The target is the antitermination protein NusG from Bacteroidota; the binder is an 82-residue minibinder. Every structure and verdict below comes from computation: the outcomes reflect how good an interface is predicted to be, and no experiment stands behind them.

Target sequence: MMSNLWHVLYTAPRAEKRVNIQLLELGVETYLPLYQATRQWVDRKKLVEVPLFSSYIFVRHTERDYFRIVQTQGVVRFVYYCGRPAVIREEEINRIREFLVRTDGYRTWLEPEMSVEIIRGPFCGAIGQIERVGRNKLRLRINALGTVVYAELERESVRVLEMA

Starting design: QQEKEFSSFWLGGLLNFLIKQYKELKKKYKNGEISKKVAKRKFKKLYRNTKELAKDAAKAGIKDAVKTAKKLLKKIIKEIKQ

Q: How does the starting design sit on its target?

A: In the model, helix 1 of the binder does most of the work. Near its beginning, Phe6 rests on the target's Tyr81 and Ile88, Phe9 on Tyr56 and Trp10 on Phe53. Further along, Leu14, Phe17 and Leu18 gather around the target's Phe99, while the Gln21 side chain hydrogen-bonds to the backbone of Thr103. Charge pairs join the binder's Lys28 to the target's Glu111, and Lys45, on helix 2, to Asp104. Binder Glu3 lies close to the target's Glu92, an acid near an acid.

## Mutant 1: W10I

Q: Position 10 faces the target from helix 1. What happens when its large aromatic tryptophan becomes a smaller, aliphatic isoleucine?

A: The W10I mutant scores above the starting design in the prediction, so it becomes the running best. Trp10 met only the target's Phe53; Ile10 meets Phe53, Phe58 and Ile96, and the binder's Phe9 now reaches Phe53 too. A compact nonpolar side chain probably suits this greasy patch better than a bulky one.

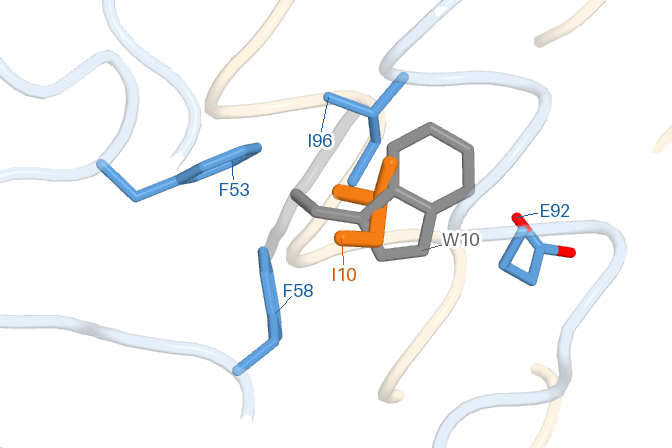
W10I beside the target's Phe53, Phe58, Glu92 and Ile96, with the old side chain in gray, the new one in orange and the target's residues in blue. The close-ups each come from a single predicted structure, whose polar contacts are dashed; a bond that most other predictions lack is treated as absent in the text.

## Mutant 2: K20N

Q: Lys20 lies further along helix 1, near the target's Tyr35. Does it matter if K20N removes its positive charge?

A: The substitution is computed to be neutral, and the running best stays as it is. Both Lys20 and Asn20 only graze Tyr35, while the binder's Phe17 picks up a contact with Gly105. With so little contact before or after, a small effect is perhaps unsurprising.

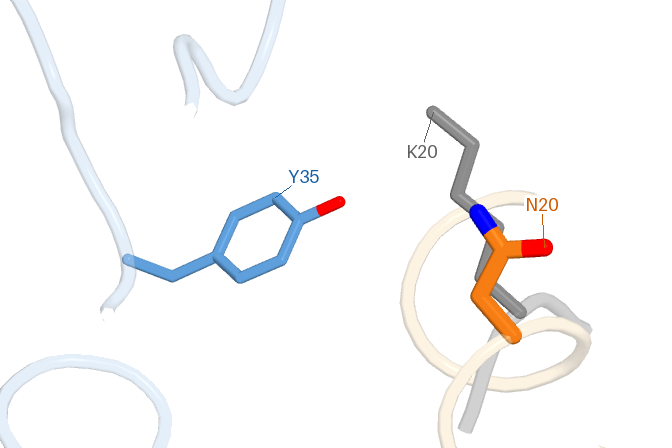
K20N beside the target's Tyr35.

## Mutant 3: F6M

Q: Position 6 is near the start of helix 1. How does methionine, nonpolar but not aromatic, compare with phenylalanine there?

A: F6M comes out ahead in the prediction and joins W10I in the running best. Phe6 touched the target's Tyr81 and Ile88; Met6 keeps both and adds Val8 and Ala86. Nearby, the Gln2 side chain gains a hydrogen bond to the backbone of Arg84, and Ile10 trades Phe53 and Phe58 for Glu92. The likely reason is that a nonpolar side chain without a ring fits better among these residues.

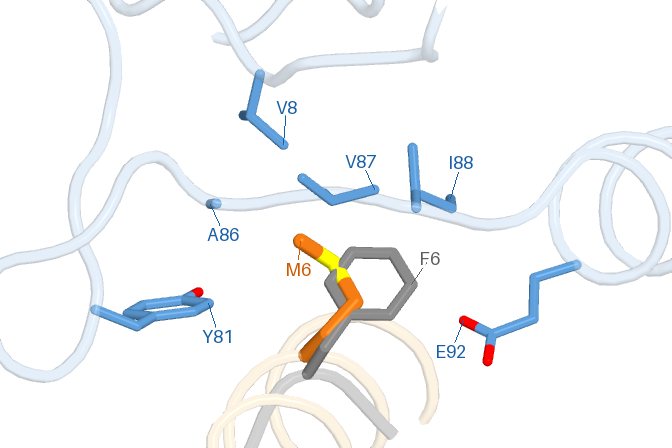
F6M beside the target's Val8, Tyr81, Ala86, Val87, Ile88 and Glu92.

## Mutant 4: Q21F

Q: Gln21 uses its side chain to hydrogen-bond to the backbone of the target's Thr103. What if Q21F replaces that polar group with an aromatic ring?

A: The mutant scores level with the running best, which is kept. The bond to Thr103 goes, and Phe21 lies against the target's Tyr106, Arg107 and Trp109 instead. The new packing may roughly repay the lost hydrogen bond. Around residues 2, 6, 7 and 10 of the binder, several contacts also change partners.

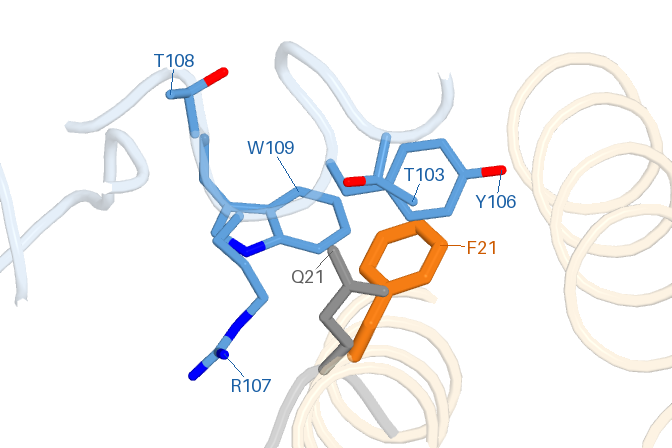
Q21F beside the target's Thr103, Tyr106, Arg107, Thr108 and Trp109.

## Mutant 5: N49D

Q: Asn49, on helix 2, rests on the target's Arg102 and Thr103. What does N49D do by adding a negative charge of nearly the same size?

A: Little, by the prediction: the complex is neither stabilized nor destabilized to speak of, and the running best stands. Asp49 keeps Thr103, leaves Arg102, and both packs on and hydrogen-bonds to Tyr106. One polar contact seems to stand in for another.

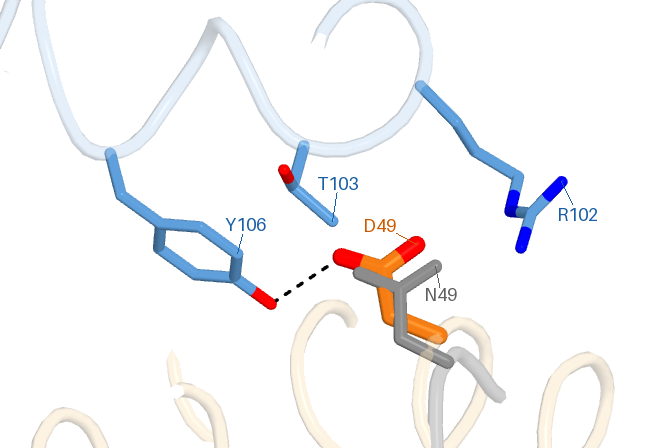
N49D beside the target's Arg102, Thr103 and Tyr106.

## Mutant 6: E33K

Q: Position 33 is in the loop between the helices. Does reversing its charge with E33K change anything?

A: The substitution is expected to bind about as well as the running best, which does not change. Glu33 has no lasting contact with the target here, and Lys33 ends up near the target's Lys45, positive beside positive. That pairing should not help, so the level result suggests that this loop position carries little weight.

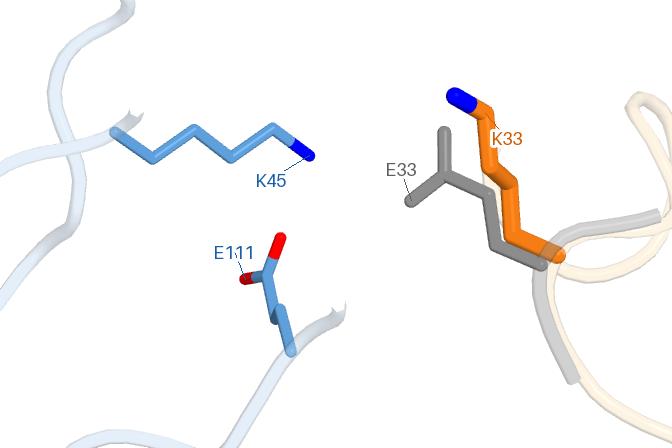
E33K beside the target's Lys45 and Glu111.

## Mutant 7: M6W

Q: Position 6 now holds methionine. What would the much larger, aromatic tryptophan of M6W do there?

A: M6W is predicted to destabilize the complex strongly, and it is dropped. Trp6 still meets the target's Val8, Ala86 and Ile88, but swaps Tyr81 for Val79. Around it, Gln2 loses its side-chain hydrogen bonds to the backbone of Arg84 and Pro85, and Phe9 loses Phe58. New hydrogen bonds from Glu5 to Tyr81 and Ser7 to Glu92 do not make up for this. Tryptophan is probably too bulky here.

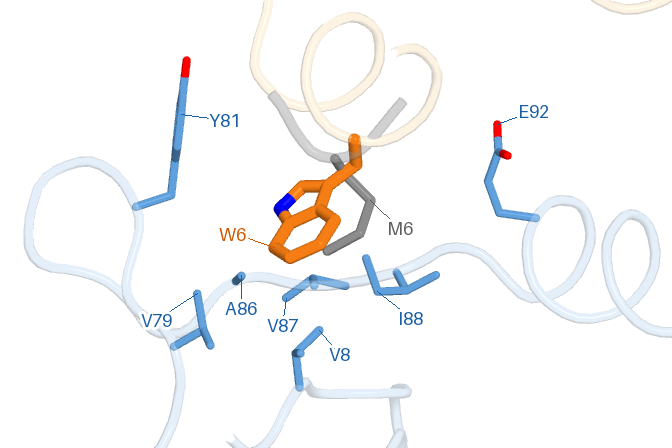
M6W beside the target's Val8, Val79, Tyr81, Ala86, Val87, Ile88 and Glu92.

## Mutant 8: E52M

Q: Glu52, on helix 2, lies near the target's Arg102. Is a nonpolar methionine a fair exchange for that acid?

A: E52M is computed to be unfavorable, so Glu52 stays. The contacts do not readily explain why: Glu52 hardly meets Arg102, whereas Met52 rests on it. Ile10 loses its contact with Glu92, but the level mutants Q21F and N49D lose that as well. Giving up a negative charge near an arginine may be part of the cost.

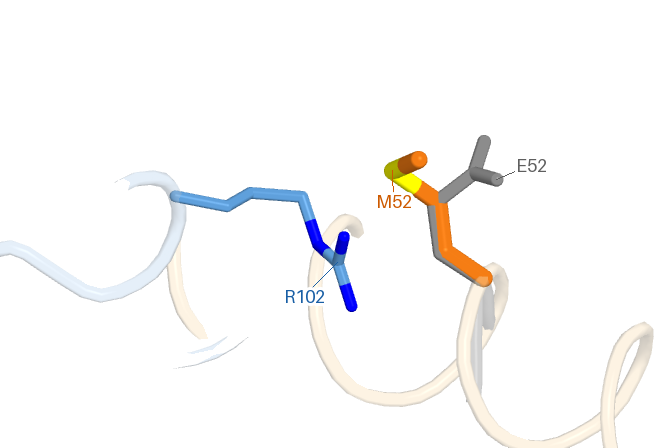
E52M beside the target's Arg102, with the old binder laid onto the new pose.

## Mutant 9: L18T

Q: Leu18 rests on the target's Phe99. Can threonine, smaller and more polar, take its place?

A: L18T comes out behind in the prediction and is not kept. Thr18 hardly reaches Phe99. The binder's Leu53 moves onto that ring, and Ile10 gains Phe53 and Phe58, yet the mutant still falls short. Threonine probably offers too little nonpolar surface to Phe99.

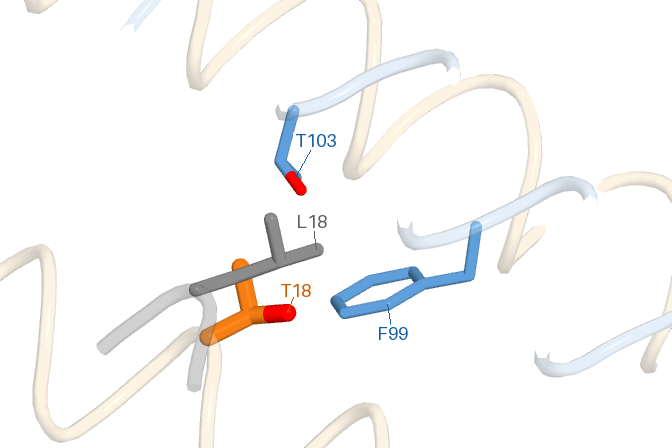
L18T beside the target's Phe99 and Thr103.

## Mutant 10: E3D

Q: In the running best, Glu3 forms a salt bridge with the target's Arg89. Does E3D, the same charge on a shorter side chain, alter the result?

A: The mutant is computed to be on a par with the running best, which remains in place. Asp3 makes the same salt bridge, and Gln1 gains a contact with the target's Cys82. Keeping the negative charge appears to be enough.

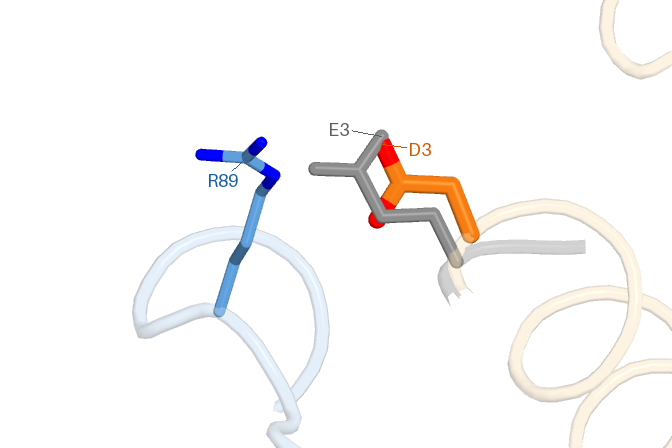
E3D beside the target's Arg89.

## Mutant 11: G13W

Q: Gly13 has no side chain to offer, and it lies close to the target's Leu52 and Phe53. What does G13W bring by putting the largest side chain there?

A: G13W scores below the running best and is set aside. Trp13 does pack on the target's Phe53, Ser54 and Tyr56, so contact is gained on the spot. Meanwhile Gln2 loses its bond to the backbone of Arg84, and Met6 loses Val8. Those two losses also occur in level mutants, so the bulk itself may be the problem.

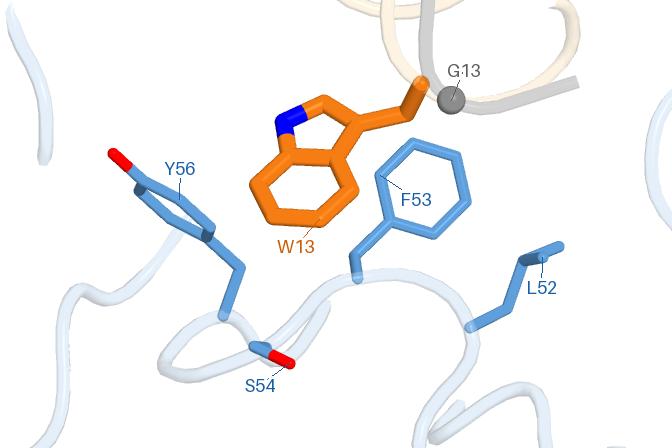
G13W beside the target's Leu52, Phe53, Ser54 and Tyr56.

## Mutant 12: L18V

Q: Back at position 18, what if the side chain stays nonpolar and is only a little smaller, as in L18V?

A: The mutant is expected to be a weaker binder, and Leu18 is retained. Val18 still touches the target's Phe99, and Leu53 joins it there, but Gln21 loses its hydrogen bond to the backbone of Thr103. Valine's smaller size probably fills the space by Phe99 less well, which agrees with the threonine result.

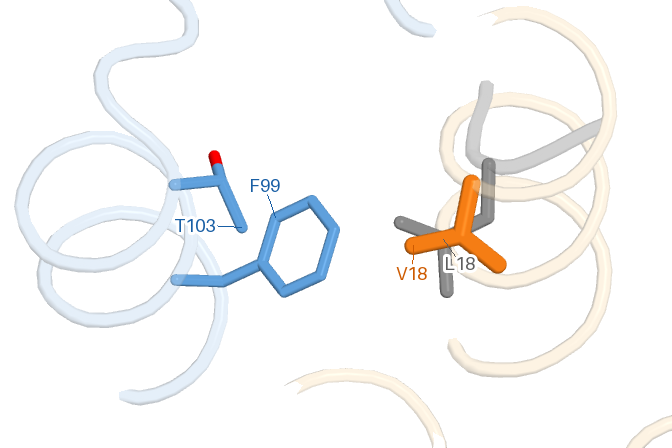
L18V beside the target's Phe99 and Thr103.

## Mutant 13: I10A

Q: Ile10 rests on the target's Ile88, Glu92 and Ile96. How much of that side chain is needed, if I10A trims it to a single methyl group?

A: I10A falls far below the running best in the prediction and is rejected. Ala10 just grazes Phe53 and Ile96, and the whole binder shifts. Gln2 loses Tyr81 and its bonds to the backbone of Arg84 and Pro85, while the binder's own backbone at Glu5 and Ser7 forms hydrogen bonds to Arg89 and Glu92. Alanine is probably too small to fill this spot.

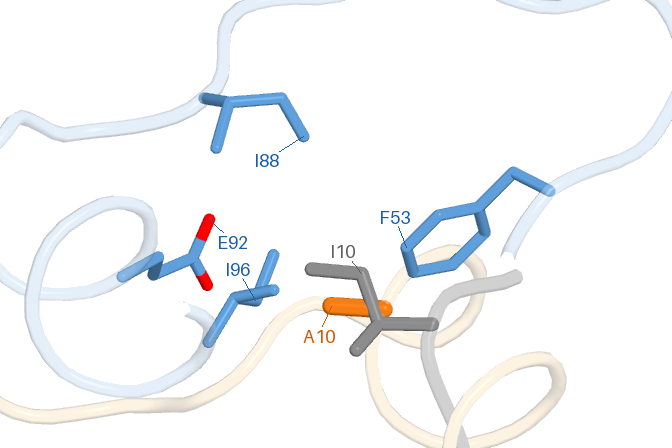
I10A beside the target's Phe53, Ile88, Glu92 and Ile96.

## Mutant 14: Q2I

Q: Gln2 packs on the target's Tyr81 and hydrogen-bonds to the backbone of Arg84 and Pro85. Could a nonpolar isoleucine, Q2I, do as well?

A: Q2I is computed to be unfavorable, so glutamine stays. Ile2 touches only Arg84; the contact with Tyr81 and both hydrogen bonds are gone. The likely reason is simple: isoleucine's side chain cannot hydrogen-bond.

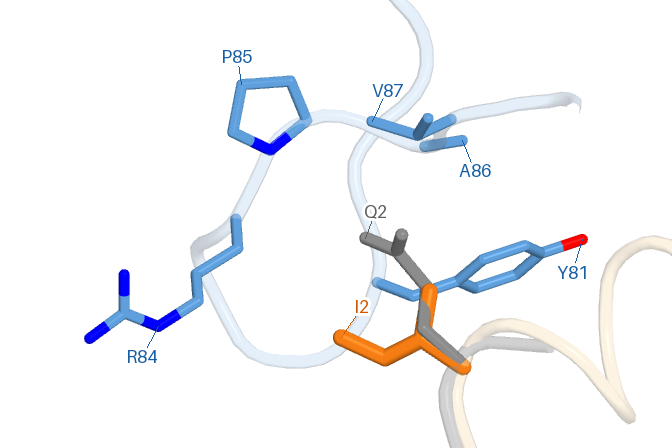
Q2I beside the target's Tyr81, Arg84, Pro85, Ala86 and Val87.

## Mutant 15: M6E

Q: The target's Arg89 is within reach of position 6. Is a negative charge there, M6E, worth more than methionine's nonpolar contacts?

A: The substitution is predicted to destabilize the complex, and Met6 remains. Glu6 does form a salt bridge with Arg89 and a hydrogen bond to its backbone, but it gives up Val8, Tyr81 and Ala86 and sits close to the like-charged Glu92. Gln2 also loses both of its backbone bonds. A charged group probably suits this largely nonpolar pocket poorly.

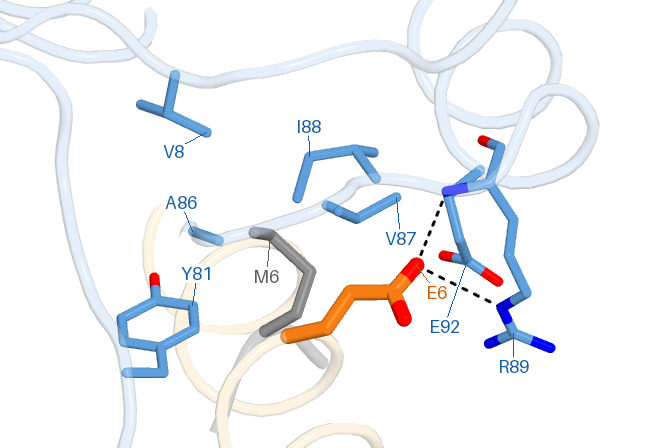
M6E beside the target's Val8, Tyr81, Ala86, Val87, Ile88, Arg89 and Glu92.

## Mutant 16: F9V

Q: Phe9 lies among three aromatic residues of the target: Phe53, Tyr56 and Phe58. Can the smaller valine of F9V hold that place?

A: F9V ranks behind the running best in the prediction, and Phe9 is kept. Val9 only skims Phe53 and Tyr81. Glu3 gains packing on Arg89 and Leu14 on Leu52, without closing the gap. Valine is probably too small to replace the ring.

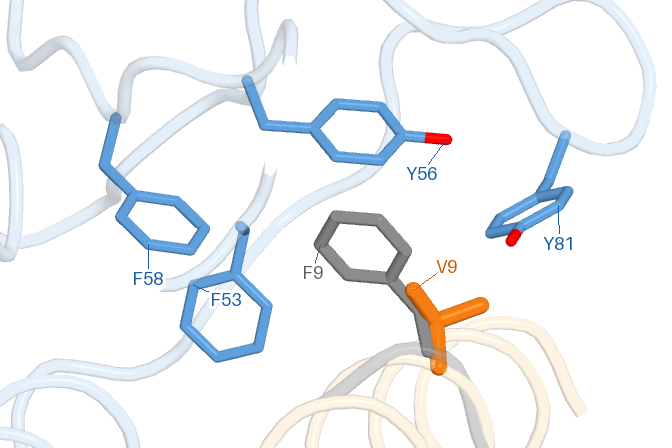
F9V beside the target's Phe53, Tyr56, Phe58 and Tyr81.

## Mutant 17: K20D

Q: In the running best, Lys20 hydrogen-bonds to the target's Tyr35. What follows from K20D, which turns its positive charge negative?

A: The mutant is expected to be a weaker binder, and Lys20 stays. Asp20 hardly touches Tyr35, though Leu14 gains Leu52. The lost hydrogen bond may be the reason. The level K20N result does not test this, since Lys20 was not making that bond in the earlier design.

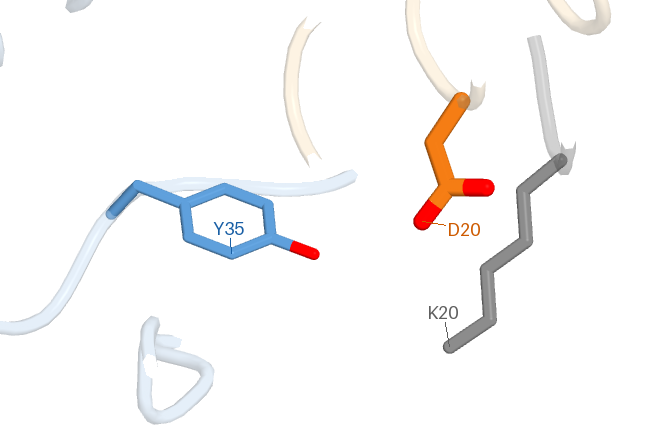
K20D beside the target's Tyr35.

## What this target wants from a binder

Q: Which design finishes best?

A: The starting design with W10I and F6M, which is predicted to be far better than the start.

Final design: QQEKEMSSFILGGLLNFLIKQYKELKKKYKNGEISKKVAKRKFKKLYRNTKELAKDAAKAGIKDAVKTAKKLLKKIIKEIKQ

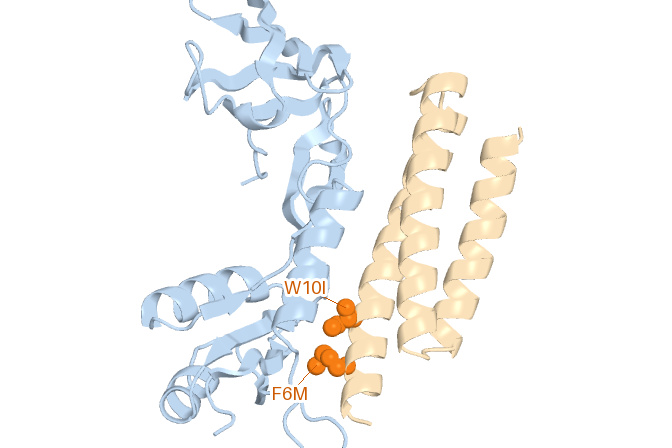
The whole final complex, with the target in pale blue, the binder in pale orange and the side chains that differ from the start as orange spheres.

Q: What should a designer take from this?

A: The predictions favor a mostly nonpolar face on helix 1, with each side chain sized to its place. Position 6 favors methionine over phenylalanine, tryptophan or glutamate. Position 10 favors isoleucine, with tryptophan too large and alanine much too small. Phe9 is favored over valine among the target's aromatic residues, and Leu18 over valine or threonine against Phe99. At position 13, glycine is favored over tryptophan.

Polar groups matter at the edges. Gln2 is favored over isoleucine, probably for its bonds to the target's backbone. An acid at position 3 suits Arg89, whether glutamate or aspartate. Position 20 is best kept from turning acidic, and Glu52 is favored over methionine for reasons that remain unclear. Positions 21, 33 and 49 tolerate the one change tried at each. Phe17, Lys28 and Lys45 also make contacts in the final model, but no substitution tests them.

What to avoid, then, is excess bulk at positions 6, 10 and 13, undersized side chains at 9, 10 and 18, and a charge in the pocket around position 6.